The target is a bacterial protein of the SpoVG family, and the binder is a nanobody of 112 residues.

Target sequence: MKDAIISEIQIVPIKPKDGLVGFVSFVLNGWFYLGSIGIYTRLDGNYRLTYPTKDSRNIFYPINREISDAIEKQVIIKFEEVTKPYDRHYKVDSR

Starting nanobody: EVQLVESGGGLVQAGGSLRLSCVASGITVGGRFLAWYRQPPGNERDWVATIDRAGTNYADSVKGRFTVSRDNAKNTLYLQMNSLEPEDTATYYCWDARYRIWGQGTLVTVSS

Predicted starting complex, target first:
């Protein structure tokens, strides 16, 4: 499985609420811009993505587990980079 | 080079409306992942709304009252704030997810 299947990963971090910690957008393999994707914390401290819904149904979502895992891995790396507590008075508001 | 400049803040009575503007330079607002945050007095900056190419999202506390939009011709992001409450008092900031830069903020004071 290719680790770099998404590009142009952008994140809006939010103050945690009911597990939600941010939103992400990215370009899938140069084909599709996908956005309004939620980033949630799991009970084990890891993160997961929640894909957009309308009327309680997903508008889009990955159906291949390996691709889903690869996307989550890349997003989480970027999320941690953006929210890194190093220079805490700083991260969302600098660099 | 890249700048975001907020404006439109001021003093307003509860129940009133304001429209905030964020004029961008060095980047275009069209198709960008942009956000509004606010910082109430004595509190941390908190998320208000996002807009990307796929849609918009709002914090529960403002949903139904605030609307984010953009005007690509004016390179401007807007936040329309209706039914304002004293709890909406804050400095409002626009923010760009690609460069992770802030504007200087614009103060909104909602009096009872």
């Amino acid at each position: 499985m290719k680790d770099a299947i998404i590009s142009e990963i952008q994140i809006v971090p939010i103050k945690p609420k009911d597990g939600l910690v941010g939103f992400v957008s990215f370009v899938l393999n140069g084909w599709f811009y996908l956005g309004s994707i939620g980033i949630y914390t799991r009970l084990d401290g890891n993160y997961r993505l929640t894909y957009p819904t309308k009327d309680s149904r997903n508008i889009f979502y990955p159906i291949n587990r390996e691709i889903s895992d690869a996307i989550e891995k890349q997003v989480i790396i970027k999320f941690e980079e953006v929210t890194k507590p190093y220079d805490r008075h700083y991260k969302v508001d600098s660099r | 080079e890249v700048q975001l400049v907020e404006s439109g803040g001021g003093l307003v009575q509860a129940g009133g409306s304001l429209r905030l503007s964020c004029v961008a330079s060095g980047i275009t607002v069209g198709g960008r992942f942009l956000a509004w945050y606010r910082q109430p007095p004595g509190n941390e900056r908190d998320w208000v709304a996002t807009i990307d190419r796929a849609g918009t999202n709002y914090a529960d506390s403002v949903k139904g009252r605030f609307t984010v939009s953009r005007d690509n011709a004016k390179n401007t992001l807007y936040l329309q704030m209706n039914s304002l409450e004293p709890e909406d008092t804050a400095t409002y900031y626009c923010w760009d997810a690609r460069y992770r830069i802030w504007g200087q903020g614009t103060l909104v004071t909602v009096s009872s």

The site centers on target strands carrying Q10 to P13, F23 to S25 and Y33, with neighboring loops and a helix bearing K78, E81 and V82. Numbering runs sequentially along each chain, not by an antibody scheme. Every structure and every effect on binding here is a computed prediction, not a measurement. Each mutant is built from, and compared with, the best design so far: the incumbent.

## Mutant 1: T56Y and N57V

What do T56Y and N57V do in CDR2? The binder's T56 only grazes target S36, while N57 hydrogen-bonds to that serine and rests against target F23.

Result: Predicted affinity falls sharply. V57 still meets F23 but cannot hydrogen-bond through its side chain, and Y56 finds no lasting partner. Binder D52 also loses a hydrogen bond to S36 and shifts toward target Y33, so the pair probably unsettles the loop.

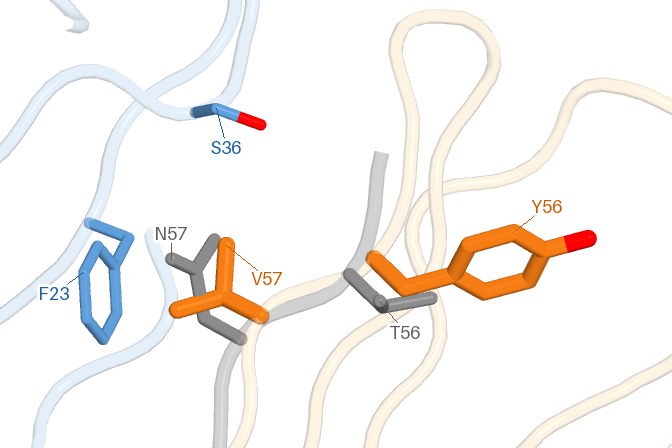
T56Y and N57V beside target F23 and S36, with old side chains in gray, new ones in orange and target residues in blue. Only one of the repeated predictions is pictured each time, with dashes for its possible hydrogen bonds; the discussion ignores those that don't recur across predictions.

## Mutant 2: R100S

How does R100S fare? This CDR3 arginine lies against target V82, close to the like charge of target K78.

Result: The edit is predicted to be strongly deleterious. S100 makes no stable contact, suggesting that arginine's reach to the helix outweighs any repulsion.

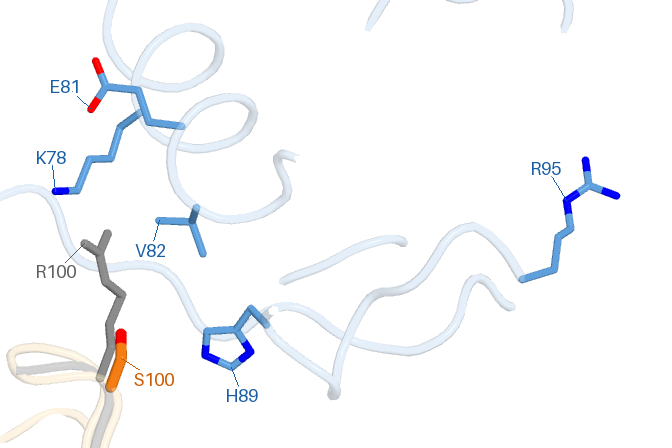
R100S near target K78, E81 and V82.

## Mutant 3: F33Y and R100T

What follows from F33Y with R100T? In CDR1, F33 covers target Q10, I11, V12, F23, V24 and S25, while R100 reaches target V82.

Result: The pair is expected to hurt badly, and the mutant cannot be placed reliably on the target. A hydroxyl on a largely nonpolar patch or a shorter residue at 100 could each be responsible.

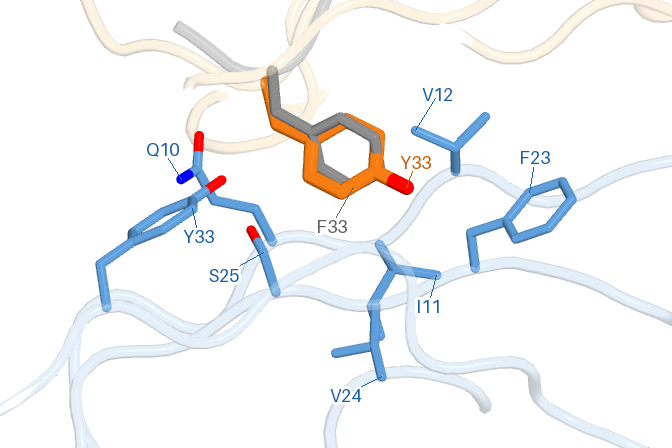
F33Y among target Q10 to V12 and F23 to S25.

## Mutant 4: D52S

What about D52S alone? This CDR2 aspartate touches target G35 and hydrogen-bonds to both the backbone and side chain of target S36.

Result: Predicted affinity drops steeply, leaving no trustworthy binding geometry. Serine probably cannot reproduce the carboxylate's hydrogen bonds.

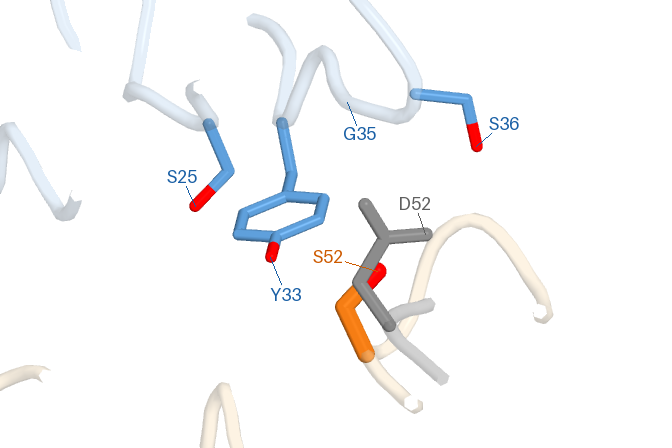
D52S beside target G35 and S36.

## Mutant 5: F33W and R100Y

How do the aromatic edits F33W and R100Y behave? F33 spans the target strands around V12 and F23, and R100 contacts target V82.

Result: They are predicted to diminish binding greatly, and the complex becomes uncertain. Tryptophan may be too bulky, but the loss of arginine confounds that reading.

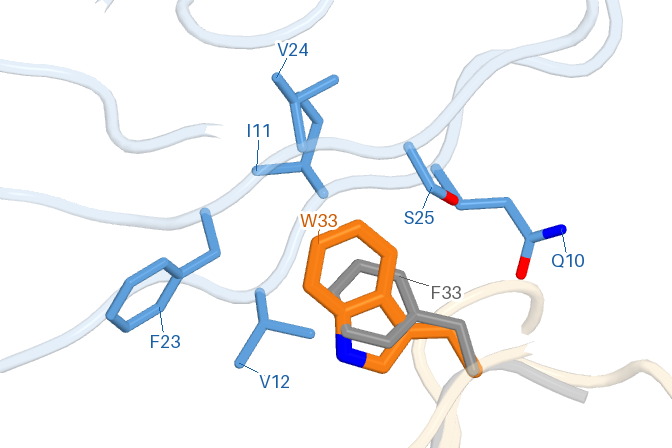
F33W over target Q10, V12 and F23.

## Mutant 6: A35Q and D52N

What happens with A35Q and D52N? The binder's small A35, in CDR1, sits against target V12, and D52 bonds to target S36.

Result: Predicted affinity decreases markedly, with no dependable placement. Glutamine may crowd V12, and asparagine trades an accepting oxygen for a donor group; the effects cannot be separated.

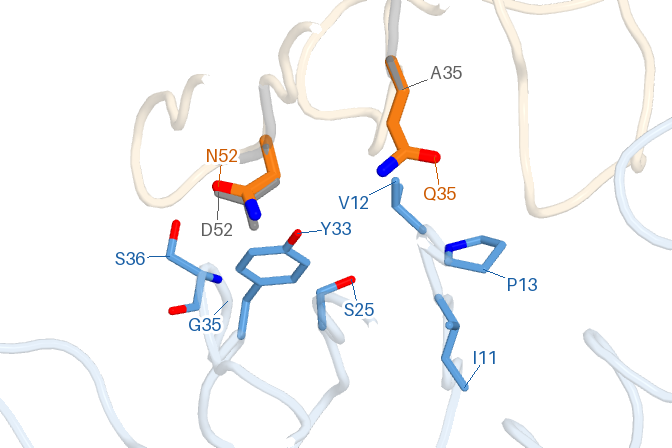
A35Q and D52N laid onto the earlier design's pose, near target V12 and S36.

## Mutant 7: F33Y and T50A

How does F33Y do alongside T50A in CDR2? Both original residues touch target V12, with F33 also covering the adjacent strand.

Result: This combination is predicted to be highly deleterious, and its position on the target is unresolved. It may disturb the nonpolar cover around V12 from both sides.

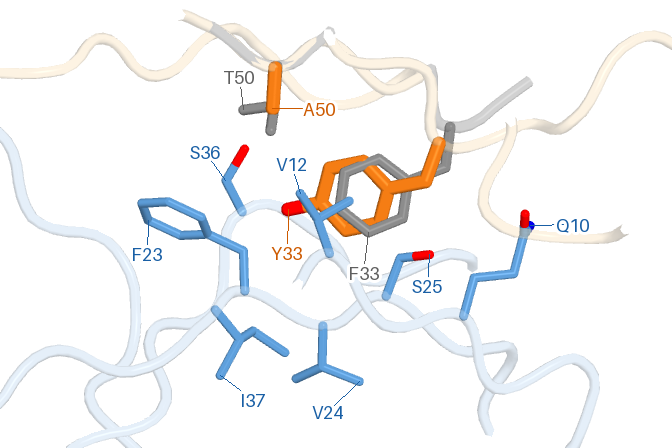
F33Y and T50A around target V12 and F23.

## Mutant 8: F33I and G55R

What is the effect of F33I with G55R? F33 lies across the target strands, while G55 in CDR2 only brushes target S36.

Result: A large loss of binding is predicted, without a credible docked structure. Branched isoleucine may fit poorly, or the loop may need glycine's flexibility.

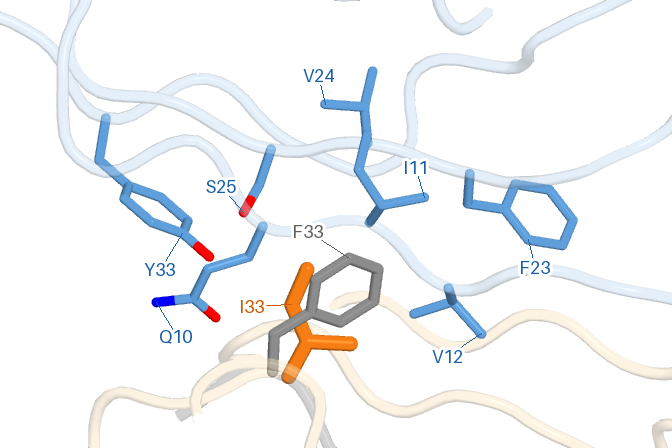
F33I facing target Q10, V12 and F23.

## Mutant 9: D52S and R53E

What if D52S comes with the charge reversal R53E? D52 bonds to target S36, and its neighbor R53 leans on target Y33.

Result: Predicted affinity plunges, and no reliable complex emerges. D52S does this alone, so little can be learned about R53E.

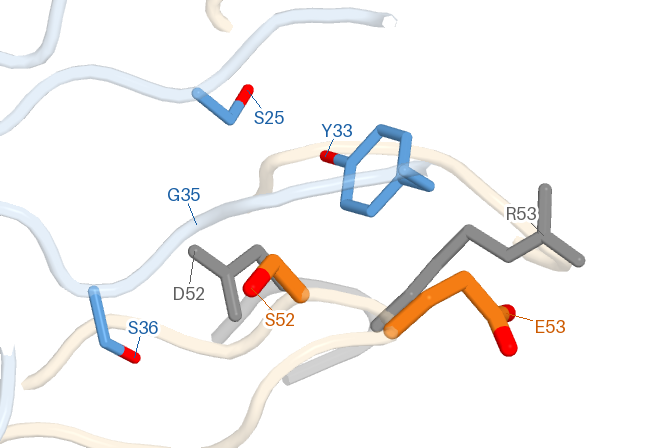
D52S and R53E near target Y33, G35 and S36.

## Mutant 10: D52T and A54L

How do D52T and A54L play out? Both original CDR2 residues touch target G35, and D52 also bonds to S36.

Result: These edits are expected to hurt severely, leaving the binding mode in doubt. Threonine removes the carboxylate, and leucine may be too large so near the target backbone.

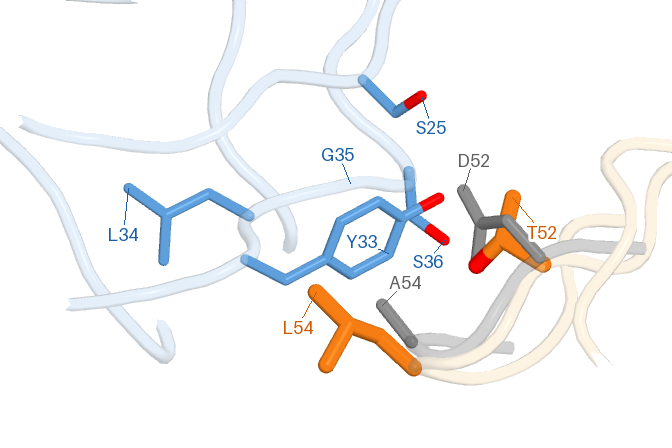
D52T and A54L beside target Y33 to S36.

## Mutant 11: F33L and A97Y

What comes of F33L with A97Y? F33 covers target Q10 to V12 and F23 to S25, while A97 in CDR3 just skims Q10 to V12.

Result: Binding is predicted to weaken drastically, with no convincing orientation. There may be too little room for tyrosine, though leucine could contribute too.

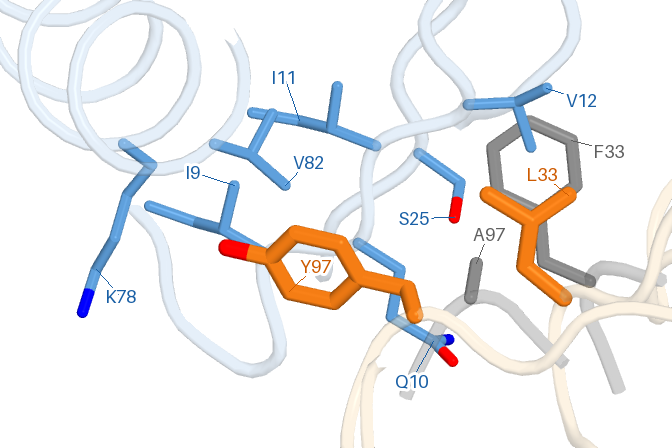
F33L and A97Y around target Q10, I11 and V12.

## Mutant 12: F33L

What does F33L do by itself? The phenylalanine bridges the target's Q10 and F23 strands.

Result: Predicted affinity decreases, though less than in mutant 11. L33 keeps only Q10 and V12, and binder A35 and Y37 lose touch with V12. Leucine seems unable to span both strands.

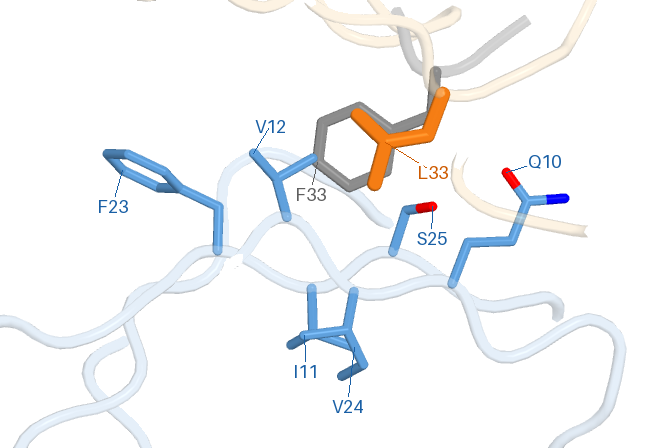
F33L between target Q10 to V12 and F23 to S25.

## Mutant 13: F33M

And F33M? It replaces the same ring, which lies on target Q10 to V12 and F23 to S25.

Result: The edit is predicted to be beneficial and enters the incumbent. M33 keeps those contacts except S25, and its backbone hydrogen-bonds to Q10. Long, unbranched methionine probably molds to both strands.

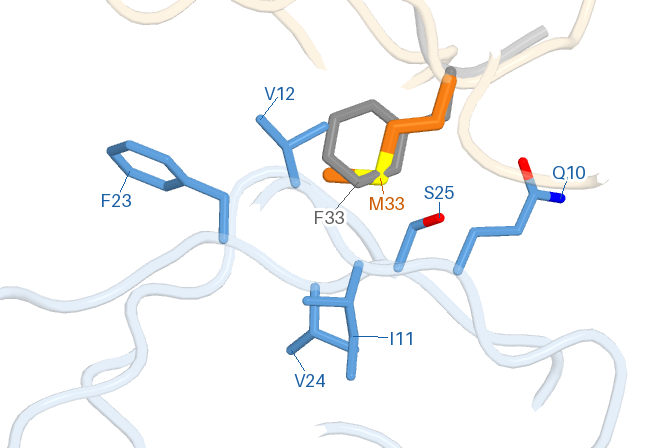
F33M between target Q10 to V12 and F23 to S25.

## Mutant 14: V29Y and R98H

What do V29Y and R98H bring? V29 in CDR1 has no consistent target contact, and R98 in CDR3 now only grazes target Q10.

Result: Predicted affinity rises, and both edits are carried forward. H98 rests on Q10 and bonds to it through its backbone, while Y29 brushes target E8 and Q10. Binder G31 and W95 gain hydrogen bonds to Q10 and I11, and D60 a salt bridge to K17, though N57 loses its bond to S36 and W95 some packing. Better bonding along the Q10 strand may explain the gain, but neither edit can be credited alone.

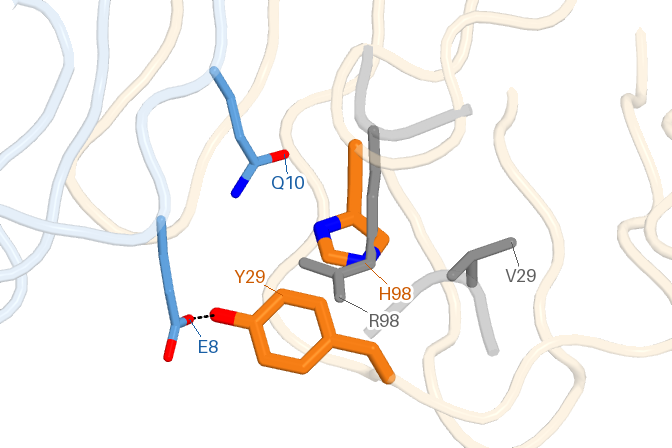
V29Y and R98H near target E8 and Q10.

## Mutant 15: R53L

What does R53L change? The CDR2 arginine lies against target Y33.

Result: The swap is predicted to be neutral, so the incumbent stays. Leucine touches the same tyrosine, suggesting this contact needs nonpolar surface more than charge.

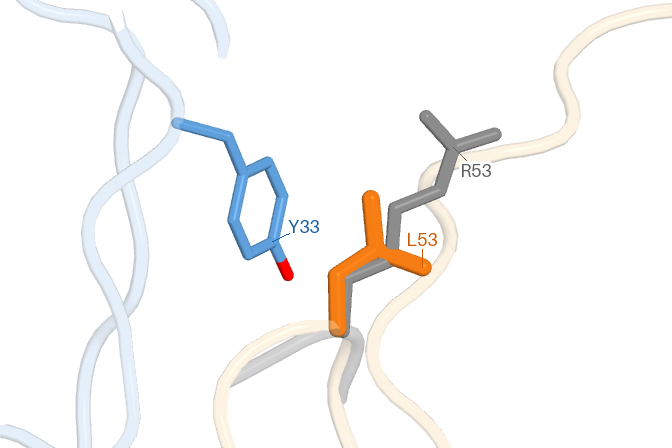
R53L against target Y33.

## Mutant 16: M33F

How does the reversion M33F fare in this background? M33 contacts target Q10, V12, F23 and V24, with a backbone hydrogen bond to Q10.

Result: It is expected to hurt. Phenylalanine makes the same contacts, including that bond, and only a backbone bond from binder G55 to target S36 disappears. The local contacts do not explain methionine's advantage.

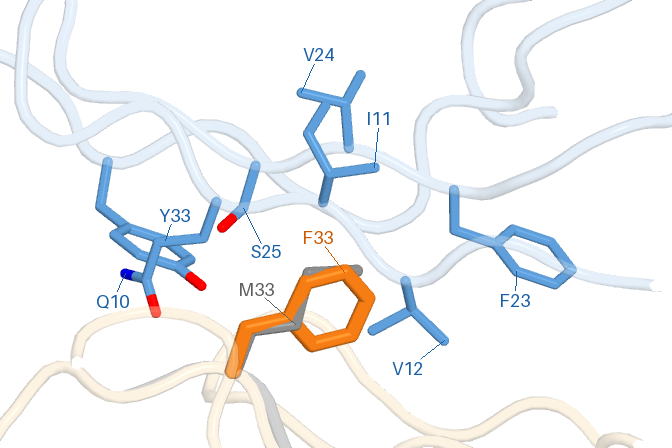
M33F among target Q10, V12, F23 and V24.

## Mutant 17: G31R and R53L

What happens when G31R joins R53L? G31 in CDR1 bonds to target Q10 through its backbone, and R53 touches target Y33.

Result: The pair is predicted to boost binding and becomes the incumbent. R31 keeps the backbone bond, forms a salt bridge with target E8 and joins L53 against target Y33. Since R53L alone is neutral, G31R probably supplies the gain.

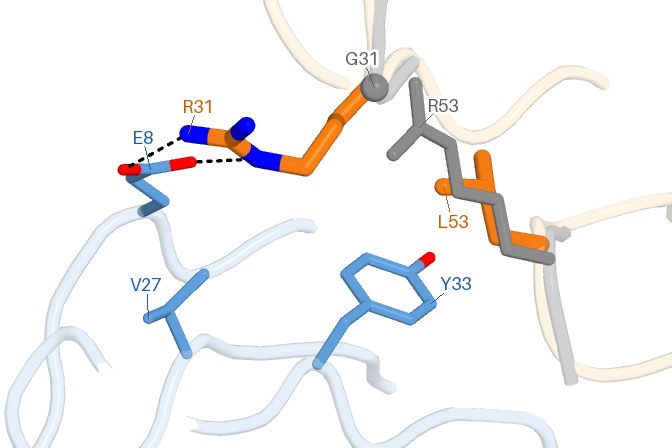
G31R and R53L near target E8, V27 and Y33.

## Mutant 18: D52T

How does D52T behave alone? D52 still touches target G35 and hydrogen-bonds to S36.

Result: Predicted affinity falls. T52 gives up those contacts for target Y33, and binder W95 loses its bond to target I11. Like serine, threonine appears unable to stand in for the carboxylate.

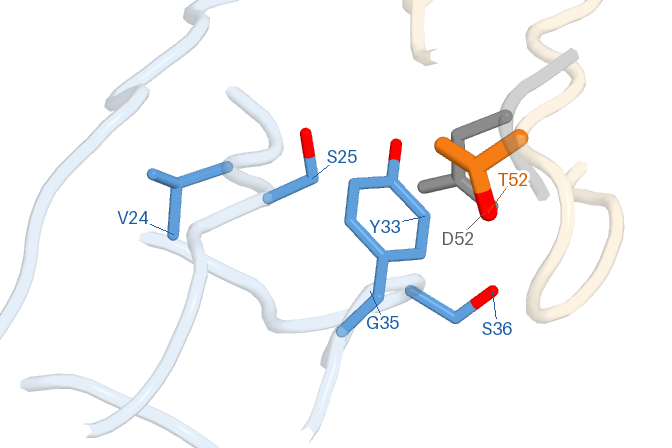
D52T near target Y33, G35 and S36.

## Mutant 19: R31W and M33Y

What do R31W and M33Y do to CDR1? R31 pairs with target E8 and touches Y33, M33 covers V12, F23 and V24, and both backbones bond to Q10.

Result: The edits are predicted to be very deleterious, and the complex cannot be modelled with confidence. Losing the salt bridge and adding rigid bulk are both plausible causes.

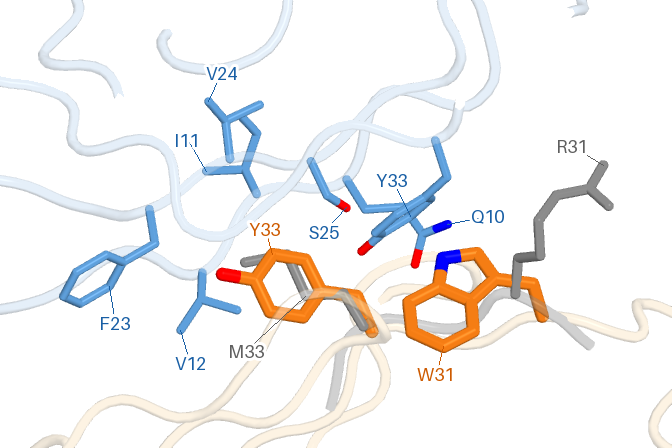
R31W and M33Y near target Q10, V12, F23 and Y33.

## What the target wants

The best design is mutant 17, carrying V29Y, G31R, F33M, R53L and R98H. Its interface is modelled confidently, and its predicted binding is far stronger than the start's.

Final nanobody: EVQLVESGGGLVQAGGSLRLSCVASGITYGRRMLAWYRQPPGNERDWVATIDLAGTNYADSVKGRFTVSRDNAKNTLYLQMNSLEPEDTATYYCWDAHYRIWGQGTLVTVSS

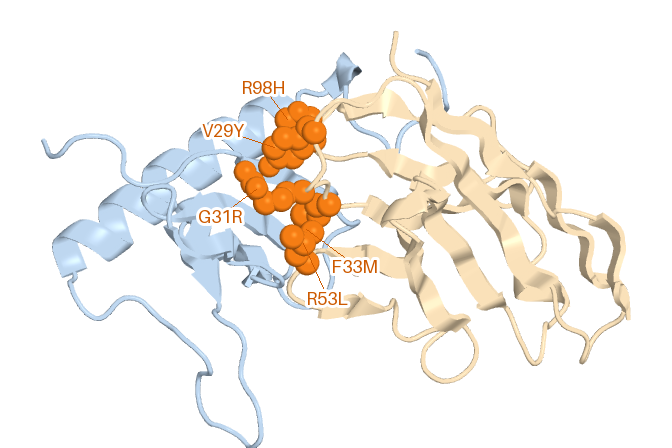
The final complex, with the target in pale blue, the binder in pale orange and side chains that differ from the start as orange spheres.

The predictions favor a flexible, nonpolar methionine at binder position 33, covering target V12, F23 and V24. Binder A35, Y37, W47 and T50 complete the cover from V12 to I14 and F23. Along that strand's edge, they favor backbone hydrogen bonds from R31, M33 and H98 to target Q10, with R31 and Y29 engaging target E8.

They also favor aspartate at binder 52 for target S36, and a long arginine at 100, which in the final model touches target V82 and forms a salt bridge with E81. Position 53 accepts either arginine or leucine against target Y33.

The predictions argue against serine or threonine at 52, serine at 100 and leucine at 33. Tyrosine, tryptophan or isoleucine at 33, and larger residues at 35, 54, 55 or 97, also look risky, though each appears only alongside another edit.